# A nanobody against a Tumebacillus tetratricopeptide repeat protein

The target was the tetratrico peptide repeat group 5 domain-containing protein from Tumebacillus, possibly a single domain of it.

Target sequence: MLSTTYHFLFDVEPALVCAHPDLDGLHCLAERLYQKGKLQQAEQLFLQALAHPELDVHTETKVSVLEHLGLIATRNKLYEDAVQYFELALQAIDQA

Starting nanobody, numbered sequentially along the chain: EVQLVESGGGLVQAGGSLRLSCVASGIGANLFYAAWYRQPPGNERDWVATIVSRFTEYADSVKGRFTVSRDNAKNTLYLQMNSLEPEDTATYYCWDEKNRIWGQGTLVTVSS

Co-folded model of the target and the binder:
């Protein structure tokens, strides 16, 4: 069942919302927004995914979230923030 | 420790192409998370392109003209620069995100 909260908050068509509103759903929607160039909205969802209590047991998702946050920061010329995100992604890769 | 050496810069006519290389060497050297930056004369260093794992992103000013790539076996990062414009004149730097080190840079001059 599609989440009405995601439709309303992020101005996306109901058919385009990812099927799972949990961690995988946040990640999926954030990636779709990123690919559409809606970087501010994507960043908000990636930050929610980063704070998600189950993120640490989903290493591939954690790495993807941190990589995208780093890329968003780079595009915004926030280079120190980008370096910190990329460092966390590399640490997650090394620990897996 | 890890060192980065850029090469391939030079003088080129507007509309031309150049391919830059950045070779990483030293213990633990790799370019898994790496980027190209450039510093035009008298200006700040500005982002050009990033490669993180297999994902690439580009500054808007170079998108469609520049391509970043990596050869893991050679620890080498490349920047293919096509349709060069005088505004692309800069010293180009390789950046290793993991080790937080810069190369010495390679100068690209694009004449009109």
């Amino acid at each position: 069942m599609l989440s009405t909260t995601y439709h309303f908050l992020f101005d996306v068509e109901p058919a385009l919302v990812c099927a799972h509103p949990d961690l995988d759903g946040l990640h999926c929607l954030a990636e779709r927004l990123y690919q559409k160039g809606k970087l501010q909205q994507a960043e908000q969802l990636f930050l929610q995914a980063l704070a998600h209590p189950e993120l640490d047991v989903h290493t591939e998702t954690k790495v993807s979230v941190l990589e995208h946050l780093g890329l968003i920061a780079t595009r915004n010329k926030l280079y120190e923030d980008a370096v910190q995100y990329f460092e966390l992604a590399l640490q997650a890769i090394d620990q897996a | 420790e890890v060192q980065l050496v850029e090469s391939g810069g030079g003088l080129v006519q507007a509309g031309g192409s150049l391919r830059l290389s950045c070779v990483a060497s030293g213990i633990g050297a790799n370019l898994f998370y790496a980027a190209w930056y450039r510093q035009p004369p008298g200006n700040e260093r500005d982002w050009v392109a990033t490669i993180v794992s297999r994902f690439t992103e580009y500054a808007d000013s170079v998108k469609g003209r520049f391509t970043v790539s990596r050869d893991n076996a050679k620890n080498t990062l490349y920047l293919q620069m096509n349709s060069l414009e005088p505004e692309d004149t800069a010293t180009y730097y390789c950046w290793d995100e993991k080790n937080r080190i810069w190369g010495q840079g390679t100068l690209v001059t694009v004449s009109s």

All structures and binding outcomes here were computed, and none was measured in an experiment.

## CDR1 and the target's helices

In the first trial, Y33->L with Y58->E was predicted to make binding much looser. The binder's Y33, in CDR1, had hydrogen-bonded to target E67 and lain against F86, A89 and L90. The binder now docked differently, with L33 meeting target Y79 and V83. In CDR2, position 58 lost its faint contact with target R75.

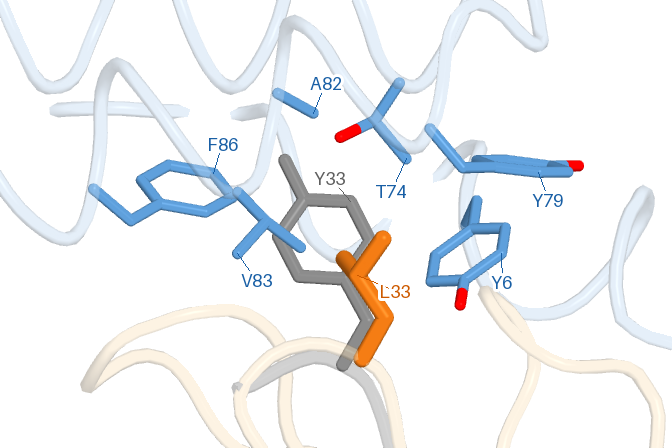
Y33->L near target Y79, V83 and F86, with the old binder laid onto the new pose; old side chains are gray, new ones orange and target residues blue. Here and below, any dashes link polar atoms that lie close in one sampled model; some don't hold up in repeat predictions, and the text doesn't count them.

With Y33->T and R100->N in place, the binder plausibly bound far worse, as modelled. No reliable pose emerged. The pair removed both the tyrosine ring and the CDR3 arginine that had formed a salt bridge with target E87.

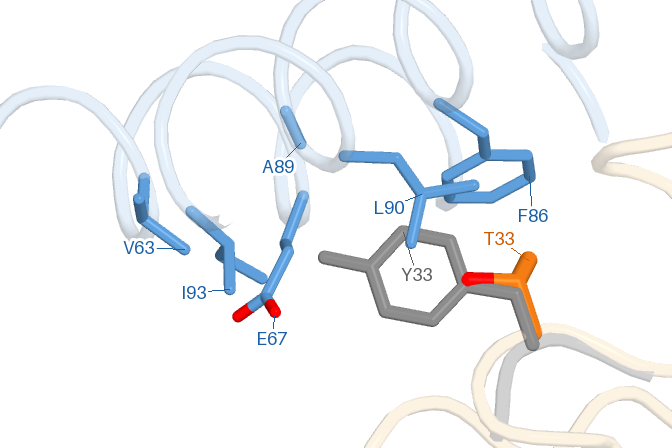
Y33->T, laid onto the earlier pose, near target E67, F86 and L90.

Y33->R with S53->T pushed predicted binding sharply downward. S53, in CDR2, had only grazed target E67. Arginine might in principle pair with that glutamate, but the variant found no convincing placement, and the starting design remained the baseline.

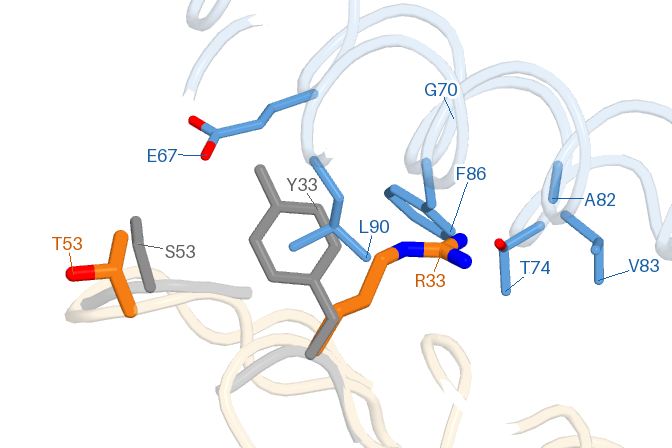
Y33->R and S53->T, laid onto the earlier pose, near target E67, F86 and L90.

## The surface around target L90

With K98->R in CDR3, the binder was expected to hold the target more tightly. Arginine kept lysine's contact with target L90 and added a salt bridge to D94, probably because its broad guanidinium group reached the carboxylate more readily. This design became the baseline.

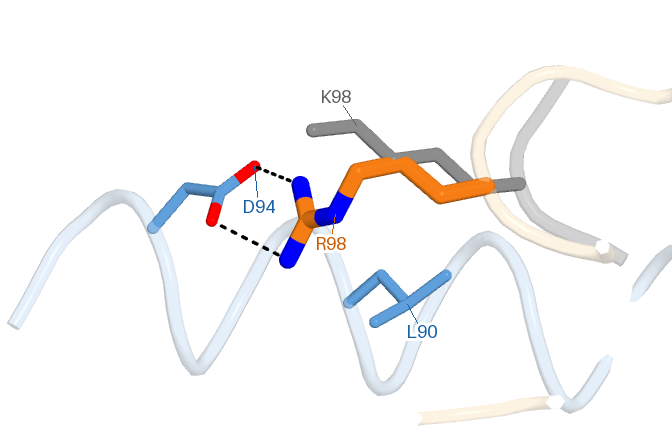
K98->R beside target L90 and D94.

Carrying Y33->L alone, the binder plausibly bound far worse in the prediction. The baseline's tyrosine stretched from target E67 to I93, whereas leucine lay against Y79, V83 and F86 in a different pose. Changing this residue was thus enough to reposition the binder.

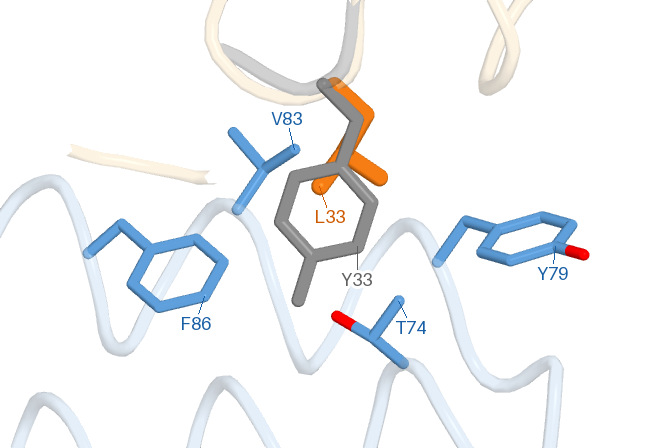
Y33->L near target Y79, V83 and F86, with the old binder laid onto the new pose.

Y33->T with R98->T drove computed binding steeply downward. The short threonines replaced both the ring beside target F86 and the charge paired with D94. No dependable pose resulted, so their own contacts could not be read.

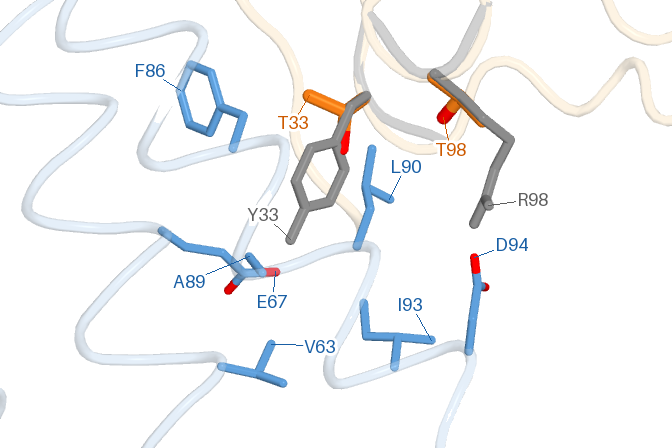
Y33->T and R98->T, laid onto the earlier pose, near target E67, F86, L90 and D94.

## CDR2 and CDR3 near target L71 and F86

F55->M in CDR2 was predicted to tighten binding. Phenylalanine had rested against target E67 and H68, and methionine touched these while also reaching L71. Its flexible chain may have followed the helix surface better than a rigid ring. The substitution was carried forward.

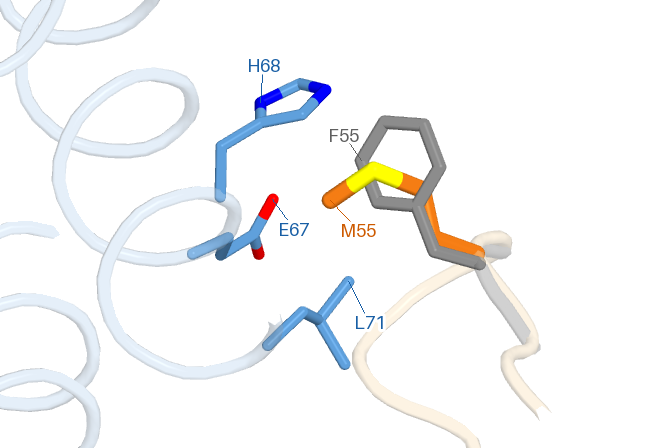
F55->M beside target E67, H68 and L71.

With S53->G and E97->Y in place, modelled binding was plausibly better. Position 53 still only brushed target E67. In CDR3, E97 had touched target F86, and tyrosine covered V83 as well, a reasonable match for that nonpolar patch, although neither substitution was tested alone.

The gain came despite lost contacts: binder W47's backbone hydrogen bond to target Y79, M55's contact with target E67, and R100's with target V83. Both substitutions joined the baseline.

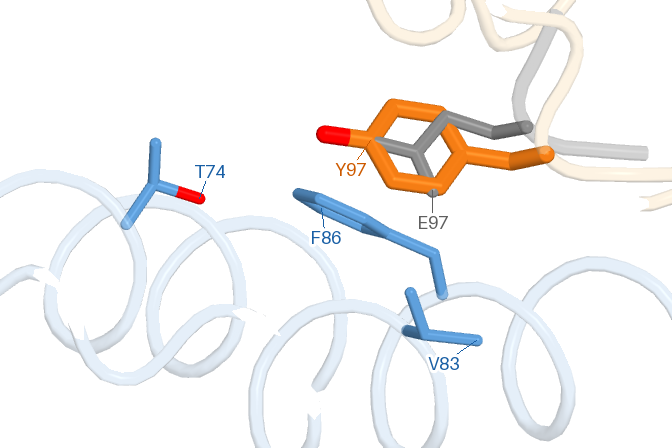
E97->Y beside target T74, V83 and F86.

## The site between target E67 and I93

Y33->H sent predicted binding far downward. Histidine preserved the hydrogen bond to target E67 and the contacts with F86 and L90, but no longer reached A89 or I93. The hydrogen bond was apparently insufficient with a smaller, more polar ring. Binder M55 regained contact with target E67, as it did in the next trial.

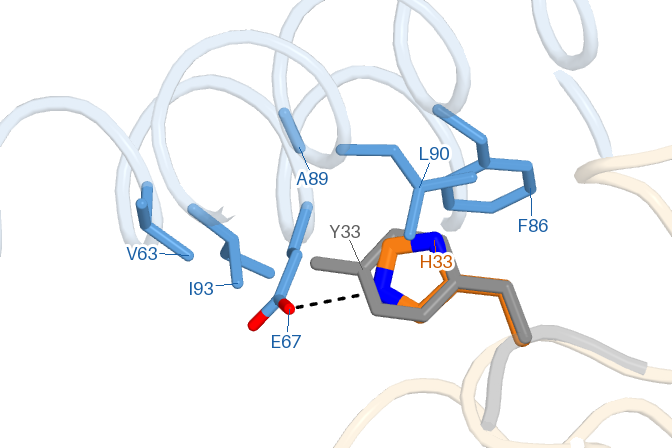
Y33->H among target E67, F86, A89, L90 and I93.

On this baseline, Y33->L was predicted to bind more loosely. Leucine stayed against target F86 and L90 but gave up E67, A89 and I93. Binder V52 lost target F86, while Y58 gained a backbone hydrogen bond to target R75. The penalty was milder than histidine's, suggesting that nonpolar bulk mattered here.

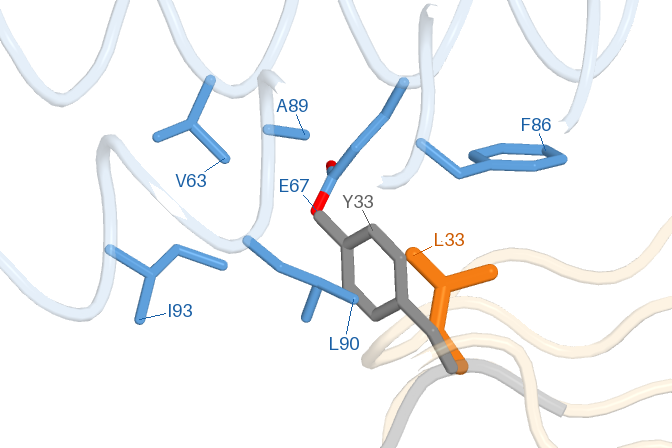
Y33->L among target E67, F86, A89, L90 and I93.

With Y33->D in place, the computed binder plausibly bound far worse. Aspartate kept none of the ring's packing and put a negative charge near target E67, probably turning an attraction into a repulsion.

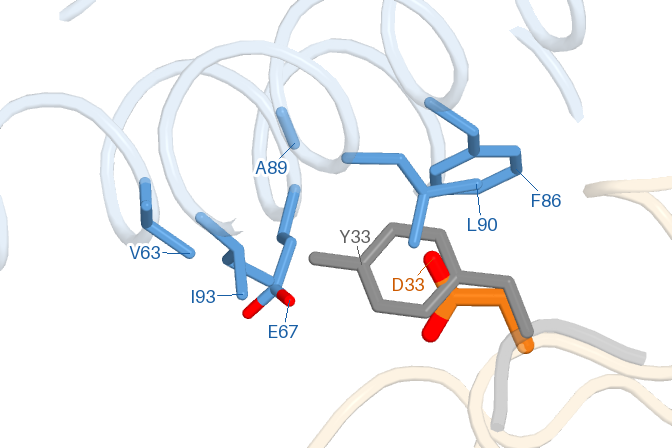
Y33->D among target E67, F86, A89, L90 and I93.

## The loops facing target E67, E87 and D94

V52->I with R98->Y pushed expected binding strongly downward. In CDR2, isoleucine touched the same target residues as valine: E67, L71 and F86. Y98 kept target L90 but lost the D94 salt bridge, and binder Y33 slipped off target I93. Either lost charge or crowding could have contributed.

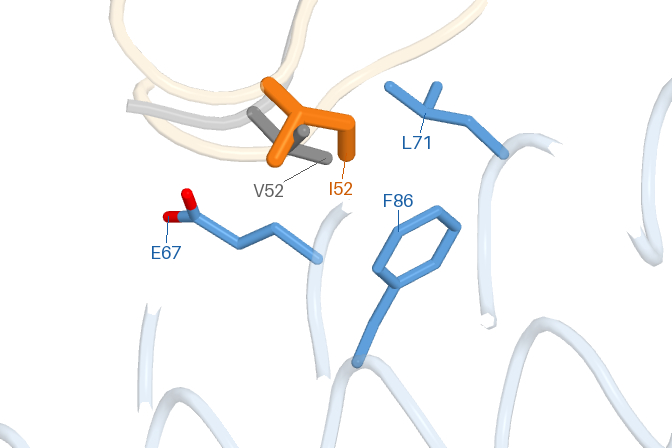
V52->I beside target E67, L71 and F86.

G53->H with R100->I was predicted to loosen binding greatly. Histidine added packing and a hydrogen bond at target E67, which glycine had hardly reached. Isoleucine gave up the salt bridge to target E87 and only skimmed it and V83. The new hydrogen bond therefore did not guarantee a better design.

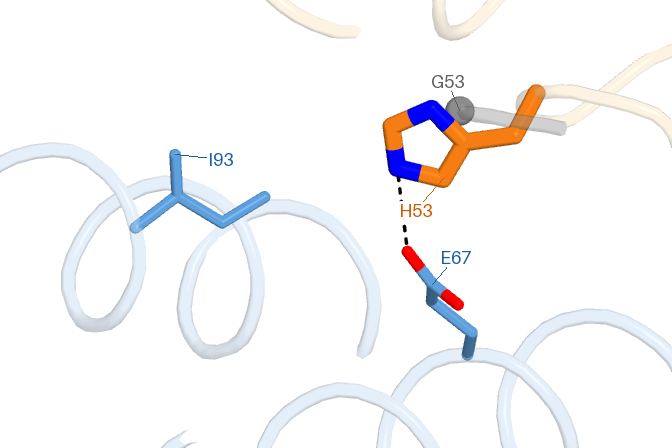
G53->H with target E67 and I93.

With R100->L in place, predicted binding was plausibly about the same. Leucine also forfeited the salt bridge, making only light contact with target V83 and E87. That ion pair seemed dispensable, so its loss alone was unlikely to explain the preceding trial. The baseline kept R100.

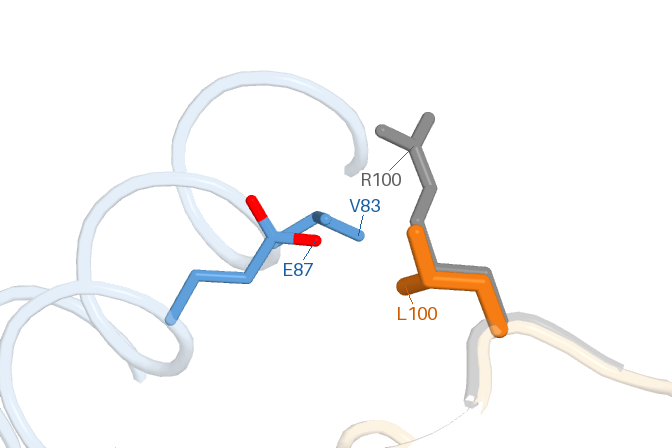
R100->L near target V83 and E87.

R98->S with R100->K moved modelled binding sharply downward. The binder shifted to another pose without its salt bridges to target D94 and E87. S98 hydrogen-bonded to target Q91, and K100 lay loosely near D56 and Q95. Retaining a positive charge at 100 did not preserve the arrangement.

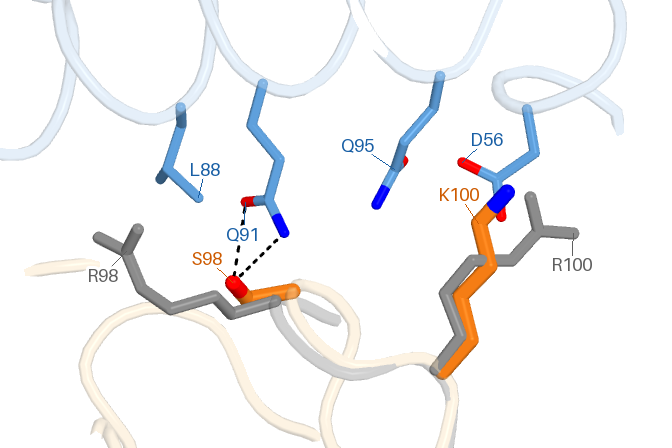
R98->S and R100->K near target D56, Q91 and Q95, with the old binder laid onto the new pose.

## Around target Y34, L71 and R75

Y33->L with E57->D was expected to bind more loosely. L33 again met only target F86 and L90. In CDR2, E57 had hydrogen-bonded to target Y34, touched L71 and paired with R75; the shorter aspartate kept only R75. The outcome resembled that of leucine alone on this baseline, leaving aspartate's cost unclear.

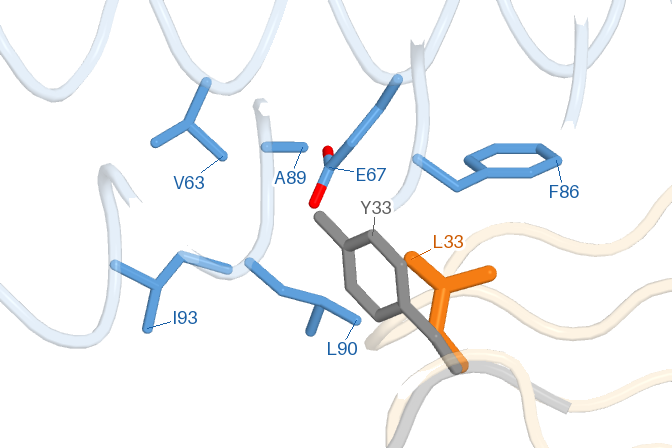
Y33->L among target E67, F86, A89, L90 and I93.

With Y33->N in place, the binder plausibly bound far worse in the model. Asparagine retained only target L90. Since this neutral counterpart of aspartate also fared poorly, repulsion was probably not the whole problem with small polar residues here.

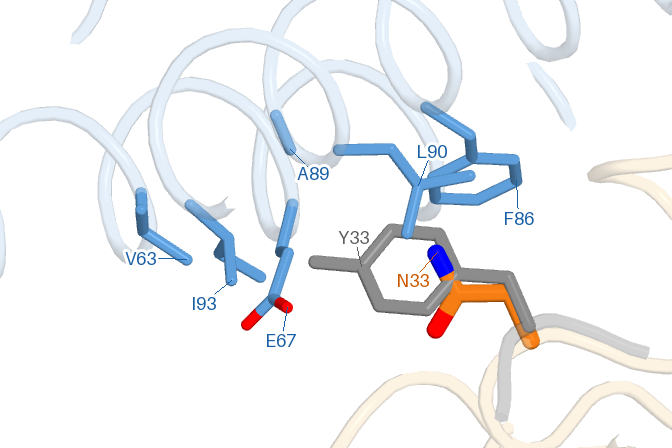
Y33->N among target E67, F86, A89, L90 and I93.

E57->Y pushed computed binding far downward. The binder adopted a different pose, with Y57 against target L47 and A51 instead of Y34, L71 and R75. The glutamate's charge and fit may have helped fix the original orientation.

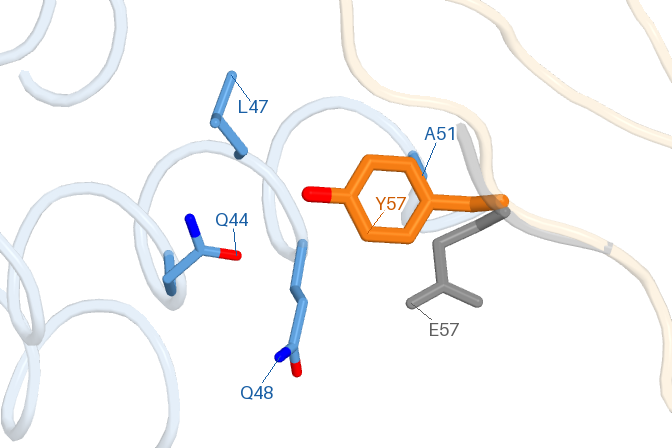
E57->Y near target L47 and A51, with the old binder laid onto the new pose.

V52->Y with R100->N was predicted to make binding much looser. Y52 kept target E67 and L71 but lost F86, while N100 gave up the salt bridge to target E87. Binder T50 and M55 both lost target L71, and M55 also lost H68. The large ring may have pried CDR2 away, though it was not tested alone.

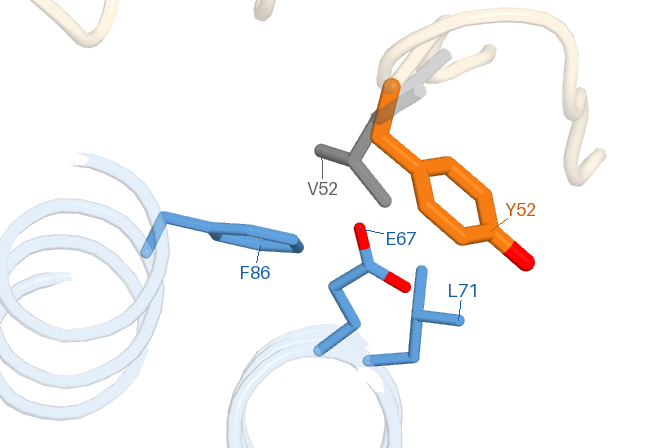
V52->Y beside target E67, L71 and F86.

## The assembled interface

The best design carried K98->R, F55->M, S53->G and E97->Y. It had a confidently modelled interface and was predicted to bind far better than the starting nanobody.

Final sequence: EVQLVESGGGLVQAGGSLRLSCVASGIGANLFYAAWYRQPPGNERDWVATIVGRMTEYADSVKGRFTVSRDNAKNTLYLQMNSLEPEDTATYYCWDYRNRIWGQGTLVTVSS

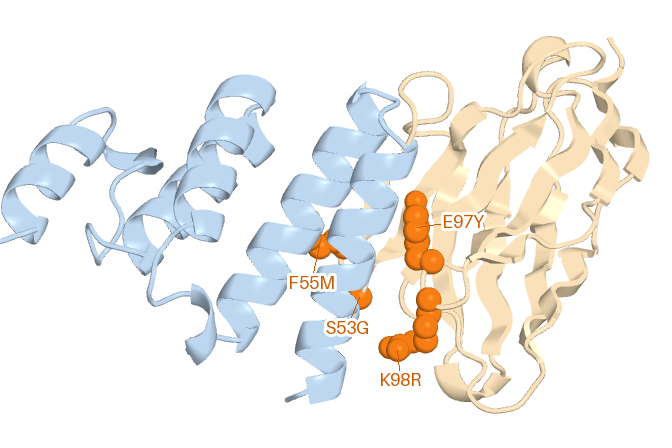
The final complex, with the target pale blue, the binder pale orange and the side chains that differ from the start as orange spheres.

## What the target wants

The predictions favored tyrosine at binder position 33, where it joined a hydrogen bond to target E67 with packing across F86, A89, L90 and I93. They also favored arginine at 98 for target L90 and D94, flexible methionine at 55 for H68 and L71, and glutamate at 57 for Y34, L71 and R75. Glycine at 53 and tyrosine at 97 were supported only as a pair.

Binder T50 and V52 supplied compact side chains against target L71, and framework residues Y37 and W47 covered target Y79. Position 100 accepted leucine as well as arginine.

The predictions argued against every replacement tried for Y33, especially polar or charged ones, and against tyrosine at 57. Enlarging 52 or 53 and removing R98 also call for caution, although those substitutions fared poorly only in combinations and were never isolated.